Shaping a nanobody against a ribonuclease P protein

The target is the ribonuclease P protein component from an unclassified Candidatus Riflebacteria, possibly one domain of it: MSVGNPQDSGRATLRAHSEFQRVFKEGTRFFRDGLGFCVRKASGISFRFGLSVPRRFGNAVLRNRLRRRIKEVIRHSSVLPESAELVICVNRPCAQFTFASLQAVCEWAFARVTRMRVIEPVAA

The starting nanobody, numbered sequentially rather than by an antibody scheme, is: QVQLVESGGGSVQAGGSLRLSCVASGDTERIFQMGWFRQAPGKEREGVAALMLFFPGTYYADSVKGRFTVSLDNAKNTVYLQMNSLKPEDTALYYCAAGLFEQGVGLGEKNYKYWGQGTQVTVSA

The predicted pose of the binder on its target:
Amino acid sequence: MSVGNPQDSGRATLRAHSEFQRVFKEGTRFFRDGLGFCVRKASGISFRFGLSVPRRFGNAVLRNRLRRRIKEVIRHSSVLPESAELVICVNRPCAQFTFASLQAVCEWAFARVTRMRVIEPVAA
Amino acid sequence: QVQLVESGGGSVQAGGSLRLSCVASGDTERIFQMGWFRQAPGKEREGVAALMLFFPGTYYADSVKGRFTVSLDNAKNTVYLQMNSLKPEDTALYYCAAGLFEQGVGLGEKNYKYWGQGTQVTVSA
Repeated sequence: MSVGNPQDSGRATLRAHSEFQRVFKEGTRFFRDGLGFCVRKASGISFRFGLSVPRRFGNAVLRNRLRRRIKEVIRHSSVLPESAELVICVNRPCAQFTFASLQAVCEWAFARVTRMRVIEPVAA
Repeated sequence: QVQLVESGGGSVQAGGSLRLSCVASGDTERIFQMGWFRQAPGKEREGVAALMLFFPGTYYADSVKGRFTVSLDNAKNTVYLQMNSLKPEDTALYYCAAGLFEQGVGLGEKNYKYWGQGTQVTVSA
């Protein structure tokens, strides 16, 4: 059930509902300026991302525009994290974001994720 | 600050149905999940049902699976608990709860920061 999963070009995305659930279950969470970030860092994985843009924050046109803007930030970012799966959750009306504000908060988040250590379970 | 107001409690005979509502207001920007808990006299409060607001996902206690359904009305910022096939052991004070994005997910009490005052559900034999 990959509701709202953006299947587009540029960067590898999370695809299956179970992949989103794994990030939510195992990931570290932080929030800034209307965006929630849930990140799972693990050795041996490439960067992938997923977007959650709930219907309560805008109609389909506004939600799709916001998705495109976030993907554009990711496509052109020189600071993308490595070894991470990242879900970006929108929690503010879509119309309240500007491109500049999205870029600023996403790049801040990418830098934070890059500084996170890969945590491997010792005893599970 | 988040305020949660429950409604819909009452008395019903076994086998009956009730629908609880919870309206969330205030600074809801960081609310990631909402849930229902219940506490019967002499027992600890337990999680009953919960749903995530940012991603499809629901949680149910084993004792209510198949009988209770949690749902969200995005337009009214309202979470519902539909309770069907009610049993006397469902009698309890039912609480609405809201968890922040940074907290965990699921039915654990520690995952929730804001709580309503509760609404009584009484199921007679």

Every structure and binding effect described here is inferred by computation, and none is observed in an experiment.

True or false: R30D makes the nanobody a weaker binder of the target? Arg30, in the binder's CDR1 loop, lies against the target's Phe31.

Prediction: True, it binds more weakly, and the model cannot place it with confidence. Aspartate is short and negative, and may be unable to cover an aromatic ring as arginine does. The starting design remains the incumbent, the best so far, on which each step builds.

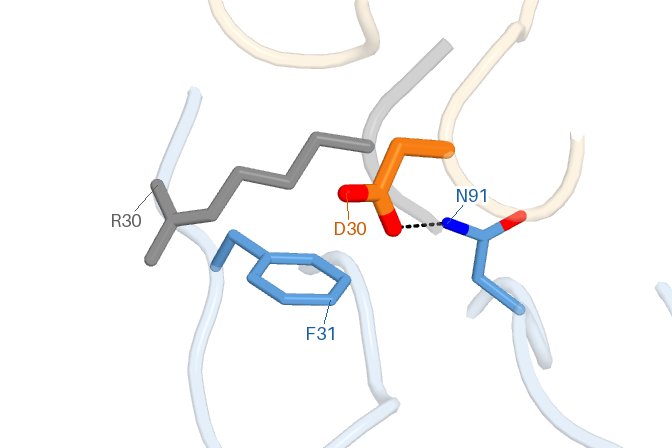
R30D beside the target's Phe31 and Asn91, with the old side chain in gray, the new one in orange and target residues in blue. In every panel, a dashed line is a polar contact in that particular model; a bond that most other predictions lack is treated as absent in the text.

Should we worry that R30F with Q103E might wreck binding? The first substitution again replaces the arginine on the target's Phe31. The second changes Gln103 in CDR3, whose backbone hydrogen-bonds to the target's Arg29.

Prediction: Yes, binding worsens greatly, and the pair is dropped. A ring near phenylalanine and an acid near arginine both sound reasonable, but no reliable pose emerges to show what either does.

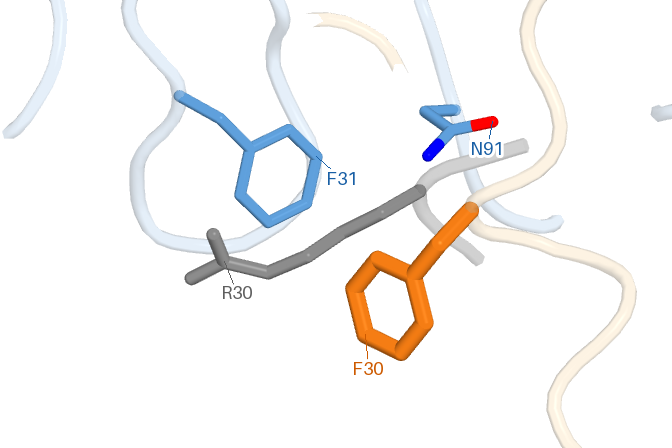
R30F with the target's Phe31 and Asn91.

In what direction, if any, would F54M move binding? The binder's Phe54, in CDR2, nestles among the target's Pro54, Arg56, Cys89 and Asn91, and its backbone hydrogen-bonds to Ser52.

Prediction: In neither; it stays about level. Met54 keeps the Ser52 bond and the contacts with Cys89 and Asn91, trading Pro54 and Arg56 for Phe31, while the binder's Leu72 picks up Arg56. The site apparently does not need a ring. The incumbent stays.

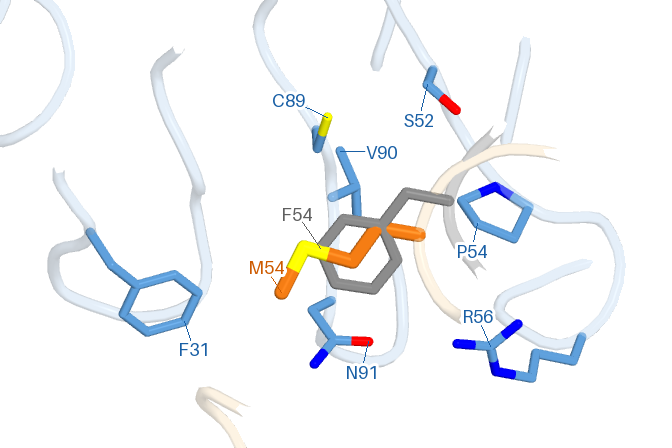
F54M among the target's Phe31, Ser52, Pro54, Arg56, Cys89, Val90 and Asn91.

True or false: R30F with Q103F weakens binding? In the incumbent, Arg30 rests on the target's Phe31 and the Gln103 backbone bonds to the target's Arg29.

Prediction: True, and the placement is uncertain, so the incumbent holds. The loss is smaller than with R30F and Q103E, which suggests that phenylalanine costs less than glutamate at 103 in this setting, though no contacts are available to explain why.

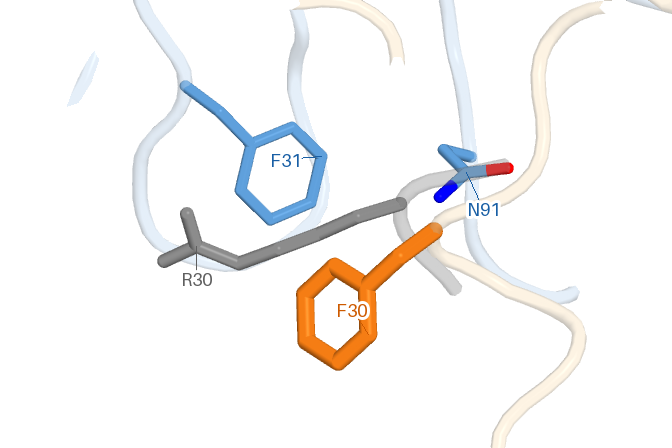
R30F next to the target's Phe31 and Asn91.

Is there reason to fear R30L with L53I? Besides changing the arginine on the target's Phe31, this step alters the binder's Leu53, whose backbone hydrogen-bonds to the target's Arg56.

Prediction: Yes, binding declines, with no trustworthy pose, and neither substitution is kept. Isoleucine branches close to the backbone and might disturb that bond, but the leucine at 30 could equally be responsible.

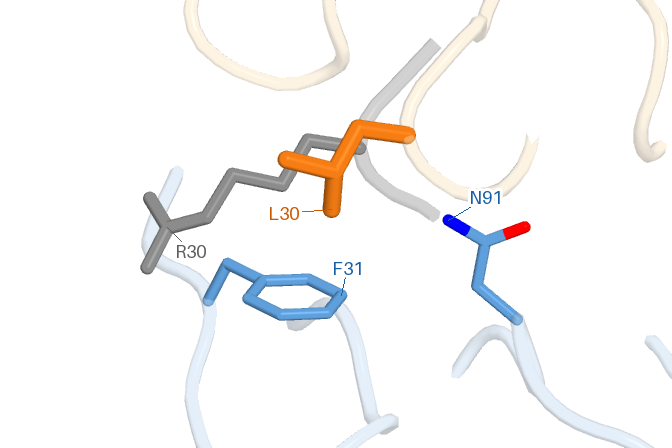
R30L near the target's Phe31 and Asn91.

Which way, if any, would F101Y with V105A shift binding? Phe101, in CDR3, sits on a patch formed by the target's Arg29, Phe30, Gly36, Phe37 and Cys89. The binder's Val105 only grazes Arg29.

Prediction: Downward, and the docking is unsettled. Tyrosine's hydroxyl may lack a partner on this largely nonpolar patch, although the smaller side chain at 105 may also contribute. The incumbent is unchanged.

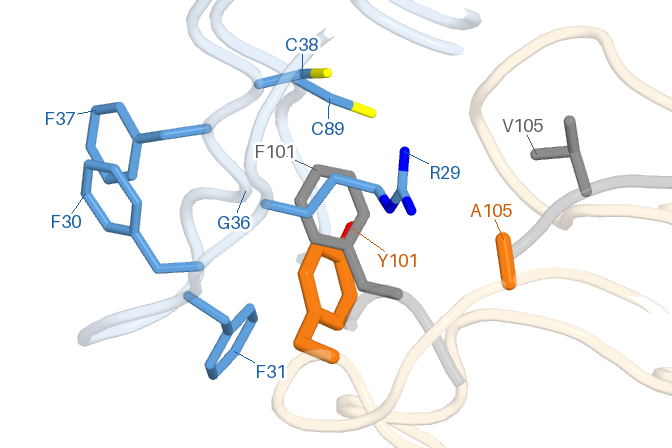
F101Y and V105A with the target's Arg29, Phe30, Phe31, Gly36, Phe37, Cys38 and Cys89.

True or false: P56R loosens the binder's hold? Pro56, in CDR2, makes a backbone hydrogen bond to the target's His17.

Prediction: False; binding barely shifts. The new arginine merely brushes His17, while the binder's Phe101 adds a contact with the target's Phe31. The lost bond seems to be dispensable, but the substitution offers no clear gain and is not adopted.

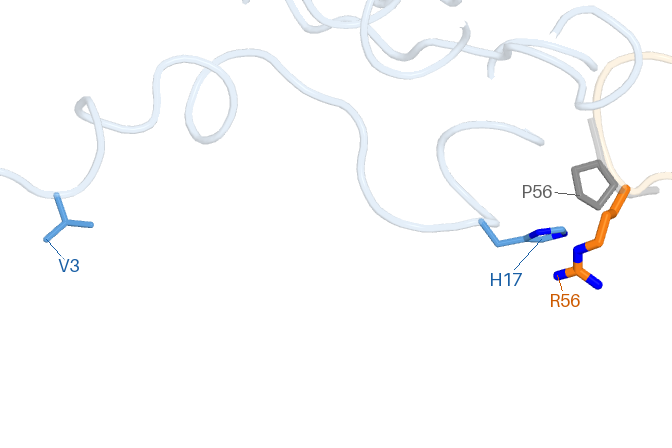
P56R with the target's Val3 and His17.

Should F54N with F55Y worry us? The binder's Phe54 bonds through its backbone to the target's Ser52 and touches Pro54, Arg56, Cys89 and Asn91. Its neighbour Phe55 leans on His17, Phe20 and Phe24 of a target helix.

Prediction: No, binding improves, and this design becomes the incumbent. Asn54 retains Ser52, Pro54 and Cys89, and adds hydrogen bonds to Asn91 and the backbone of Val90. Tyr55 keeps the helix contacts, reaches Gln21 and hydrogen-bonds to His17. The backbone bonds from the binder's Pro56 and Gln103 disappear. Supplying partners for polar target groups while retaining much of the packing probably explains the gain, but neither substitution can be credited alone.

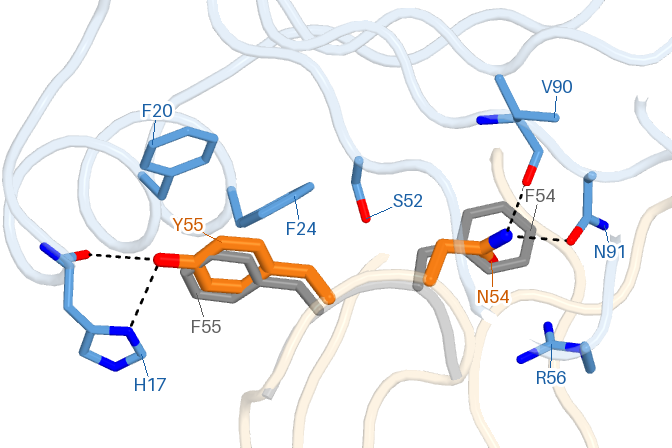
F54N and F55Y among the target's His17, Phe20, Phe24, Ser52, Arg56, Val90 and Asn91.

Where, if anywhere, would R30Y with G57S take binding? The binder's Arg30 still lies on the target's Phe31, and Gly57 in CDR2 hardly reaches the target's Gln21.

Prediction: Nowhere much, so the incumbent stands. Tyr30 takes over the Phe31 contact, and Ser57 only skims His17 and Gln21. A positive charge at 30 therefore seems unnecessary, at least in this pairing.

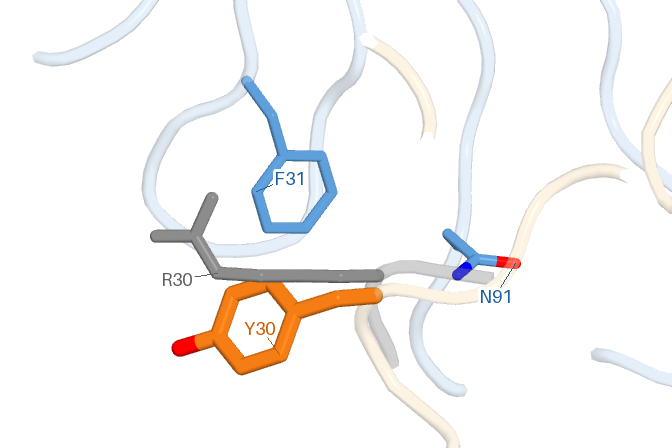
R30Y against the target's Phe31 and Asn91.

True or false: L53W gives a weaker binder? Leu53 meets the target through a backbone hydrogen bond to Arg56.

Prediction: True, and leucine stays. Trp53 lies against the target's Arg56 but loses the hydrogen bond, while the binder's Gln103 regains its bond to Arg29. Tryptophan often pairs well with arginine, yet here its bulk may pull the backbone away from a more useful interaction.

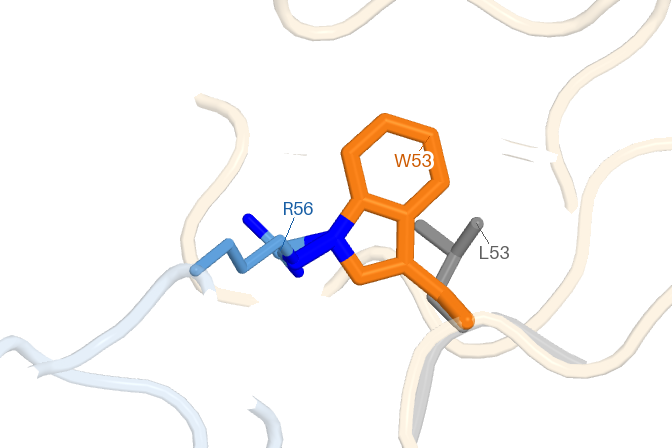
L53W beside the target's Arg56.

Might R30L with F101I ruin binding? The binder's Arg30 touches the target's Phe31, and Phe101 now spans the target's Arg29, Phe30, Phe31, Gly36, Phe37 and Cys89.

Prediction: Yes, binding falls sharply, and the pair is discarded. Leu30 still touches Phe31, but Ile101 covers only Phe31 and Gly36. New backbone bonds from Ile101 and Gln103 to the target's Arg29 do not make up the loss. The shrunken footprint at 101 is the likelier cause, though this step does not isolate it.

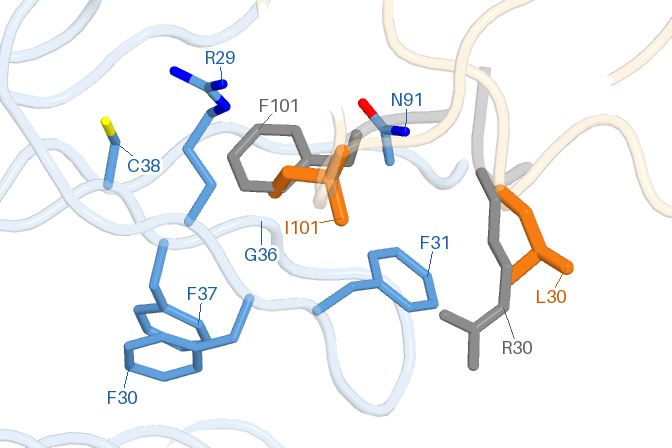
F101I and R30L with the target's Arg29, Phe30, Phe31, Gly36, Phe37, Cys38 and Asn91.

In what direction, if any, does Y55K push binding? The binder's Tyr55 hydrogen-bonds to the target's His17 and rests on His17, Phe20, Gln21 and Phe24.

Prediction: Downward, so tyrosine is retained. Lys55 reaches the two phenylalanines but loses His17 and Gln21. It also brings a charge to an aromatic surface on a target already rich in basic residues, which may be costly.

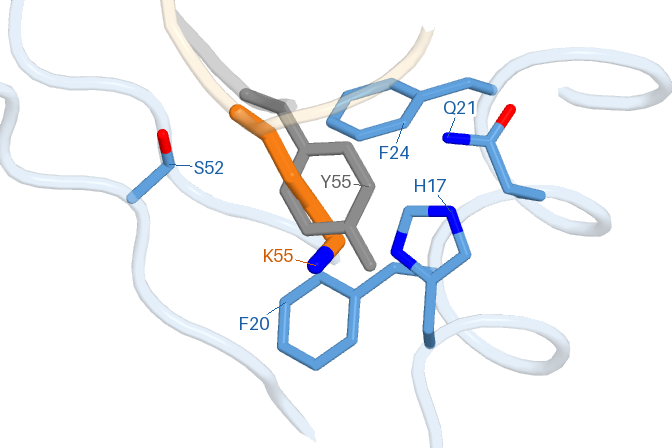
Y55K with the target's His17, Phe20, Gln21, Phe24 and Ser52.

True or false: F32R with F101V reduces binding? Phe32, in CDR1, contacts the target's Phe24, while the binder's Phe101 covers the patch around Gly36, Phe37 and Cys89.

Prediction: True, by a wide margin, and the model finds no dependable arrangement. Two rings vanish at once, one for a charged side chain and one for a small one, plausibly stripping away much of the nonpolar contact. Their shares cannot be separated, and both phenylalanines stay for the next step.

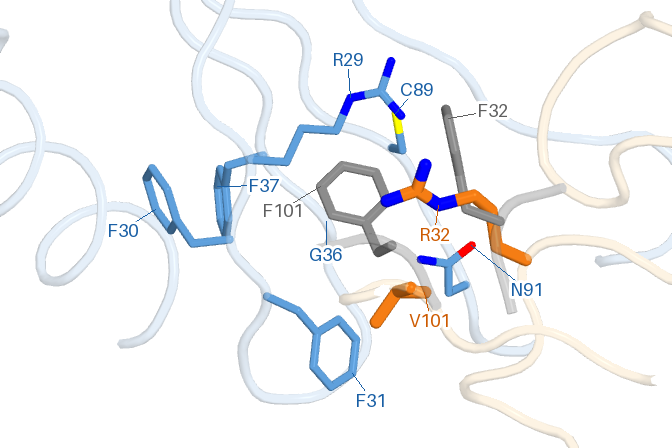
F101V and F32R with the target's Arg29, Phe30, Phe31, Gly36, Phe37, Cys89 and Asn91.

Should we be nervous about Y55G? It removes the binder side chain that bonds to the target's His17 and also touches Phe20, Gln21 and Phe24.

Prediction: No, it seems to leave binding alone. Gly55 scarcely touches Phe24 and Ser52, but the binder's Pro56 now settles against His17 and Gln21, and Asn54 bonds to Ser52 through its side chain instead of its backbone. Glycine may let the loop adjust and compensate in a way lysine does not. With no clear gain, the incumbent keeps Tyr55.

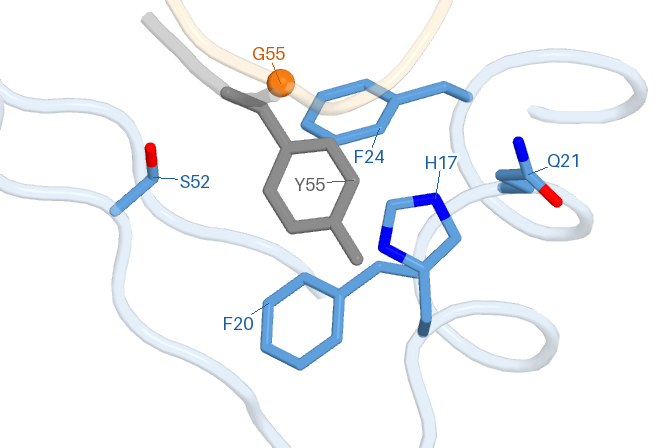
Y55G with the target's His17, Phe20, Gln21, Phe24 and Ser52.

Which way, if at all, would G99I with F101W move binding? The binder's Gly99, in CDR3, has no lasting contact with the target. Phe101 lies across the target's Arg29, Phe30, Phe31, Gly36, Phe37 and Cys89.

Prediction: Strongly upward, making this the new incumbent. Trp101 gives up Phe30 but keeps the rest, reaches Phe24, hydrogen-bonds to Asn91 and forms a backbone bond to Arg29. The binder's Gly104 also bonds to Arg29, and its Glu29 exchanges a backbone bond to Asn91 for packing. The larger ring, with its hydrogen-bond donor, seems well suited to a broad patch with a polar edge. Ile99 only grazes Arg29 but could help by shaping the loop, so the credit belongs to the pair.

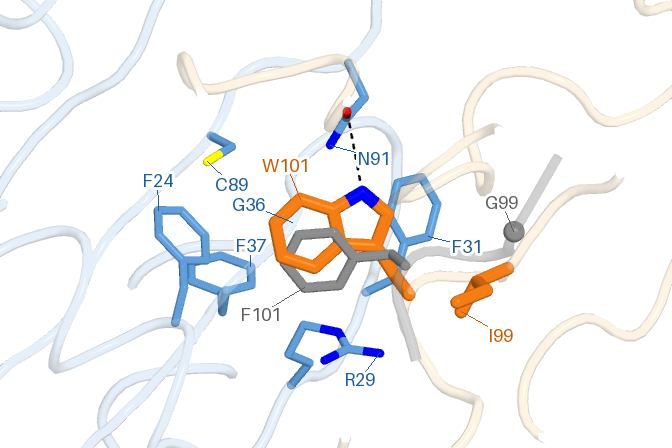
F101W and G99I among the target's Phe24, Arg29, Phe31, Gly36, Phe37, Cys89 and Asn91.

True or false: V105R makes the nanobody bind less tightly? In the incumbent, Val105 in CDR3 has only a glancing contact with the target's Gly27.

Prediction: False, it binds more tightly, and the substitution joins the incumbent. Arg105 lies along the target's Lys25 and hydrogen-bonds to its backbone, while the binder's Glu29 recovers its backbone bond to Asn91. Although both arginine and lysine are positive, the long side chain can offer its charged tip to a backbone carbonyl that valine cannot bond to, which likely accounts for the gain.

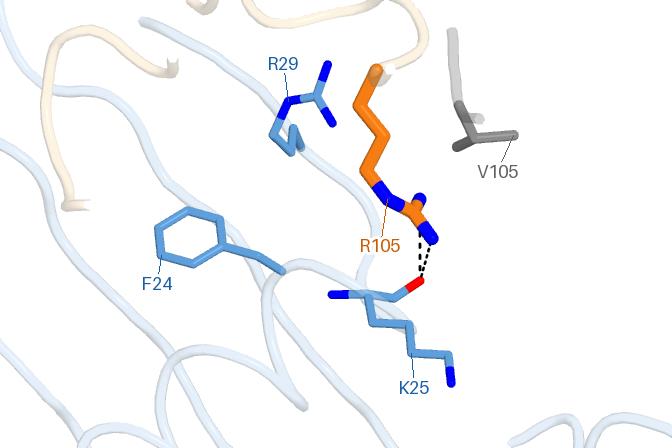
V105R near the target's Phe24, Lys25 and Arg29, with the old binder laid onto the new pose.

Is Y55L with L100F a cause for concern? The binder's Tyr55 bonds to the target's His17 and rests on His17, Phe20 and Phe24. Leu100, in CDR3, just brushes the target's Arg29.

Prediction: Yes, binding drops steeply, and the incumbent is kept. Leu55 touches Phe24 and Cys89 but leaves His17 and Phe20, and Phe100 adds no real contact. The binder's Phe32 loses Phe24, and Asn54 loses its bond to Val90 while gaining one to Arg56. Since glycine was tolerated at 55 earlier, the missing ring may not be the whole explanation; leucine may displace its neighbours, or Phe100 may disturb CDR3.

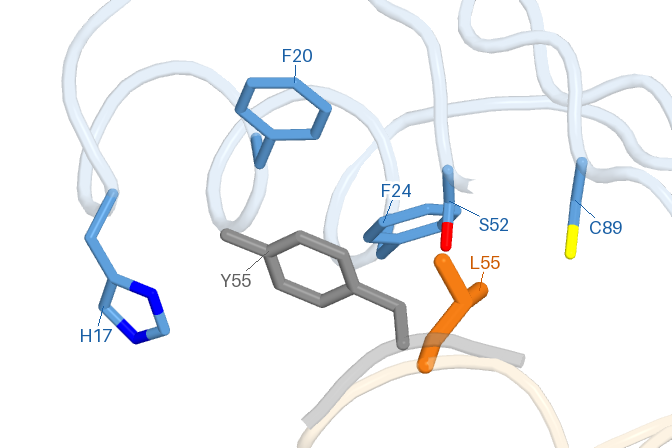
Y55L with the target's His17, Phe20, Phe24, Ser52 and Cys89.

The best design overall carries F54N, F55Y, G99I, F101W and V105R. It is predicted to bind far better than the start, with a confidently modelled interface, and its sequence is: QVQLVESGGGSVQAGGSLRLSCVASGDTERIFQMGWFRQAPGKEREGVAALMLNYPGTYYADSVKGRFTVSLDNAKNTVYLQMNSLKPEDTALYYCAAILWEQGRGLGEKNYKYWGQGTQVTVSA

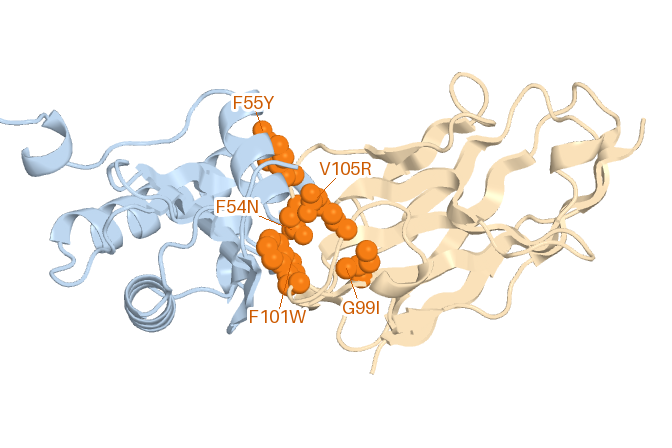
The final complex, with the target in pale blue, the binder in pale orange and the side chains that differ from the start as orange spheres.

What, then, does this target want from a binder? The predictions favor a large aromatic at binder position 101, covering the target's Arg29, Phe31, Gly36, Phe37, Cys89 and Asn91, with tryptophan alongside Ile99 doing best. In CDR2 they favor a small hydrogen-bonding side chain, Asn54, facing Val90 and Asn91, paired with Tyr55 against His17, Phe20 and Phe24, although glycine at 55 is tolerated. At 105 they favor a long hydrogen-bond donor, arginine, that reaches the backbone of the target's Lys25.

Around these, the best model keeps the binder's Glu29 in a salt bridge with the target's Arg92, Arg30 on Phe31, and Phe32 and Met52 on Phe24. Binder backbone bonds run from Leu53 to Arg56, from Asn54 to Ser52, and from Trp101, Gln103 and Gly104 to Arg29. The predictions argue against aspartate at 30, tryptophan at 53 and lysine at 55. Less directly, because these were tried only in pairs, they discourage smaller aliphatic side chains at 101, arginine at 32, glutamate at 103, and leucine at 55 together with phenylalanine at 100.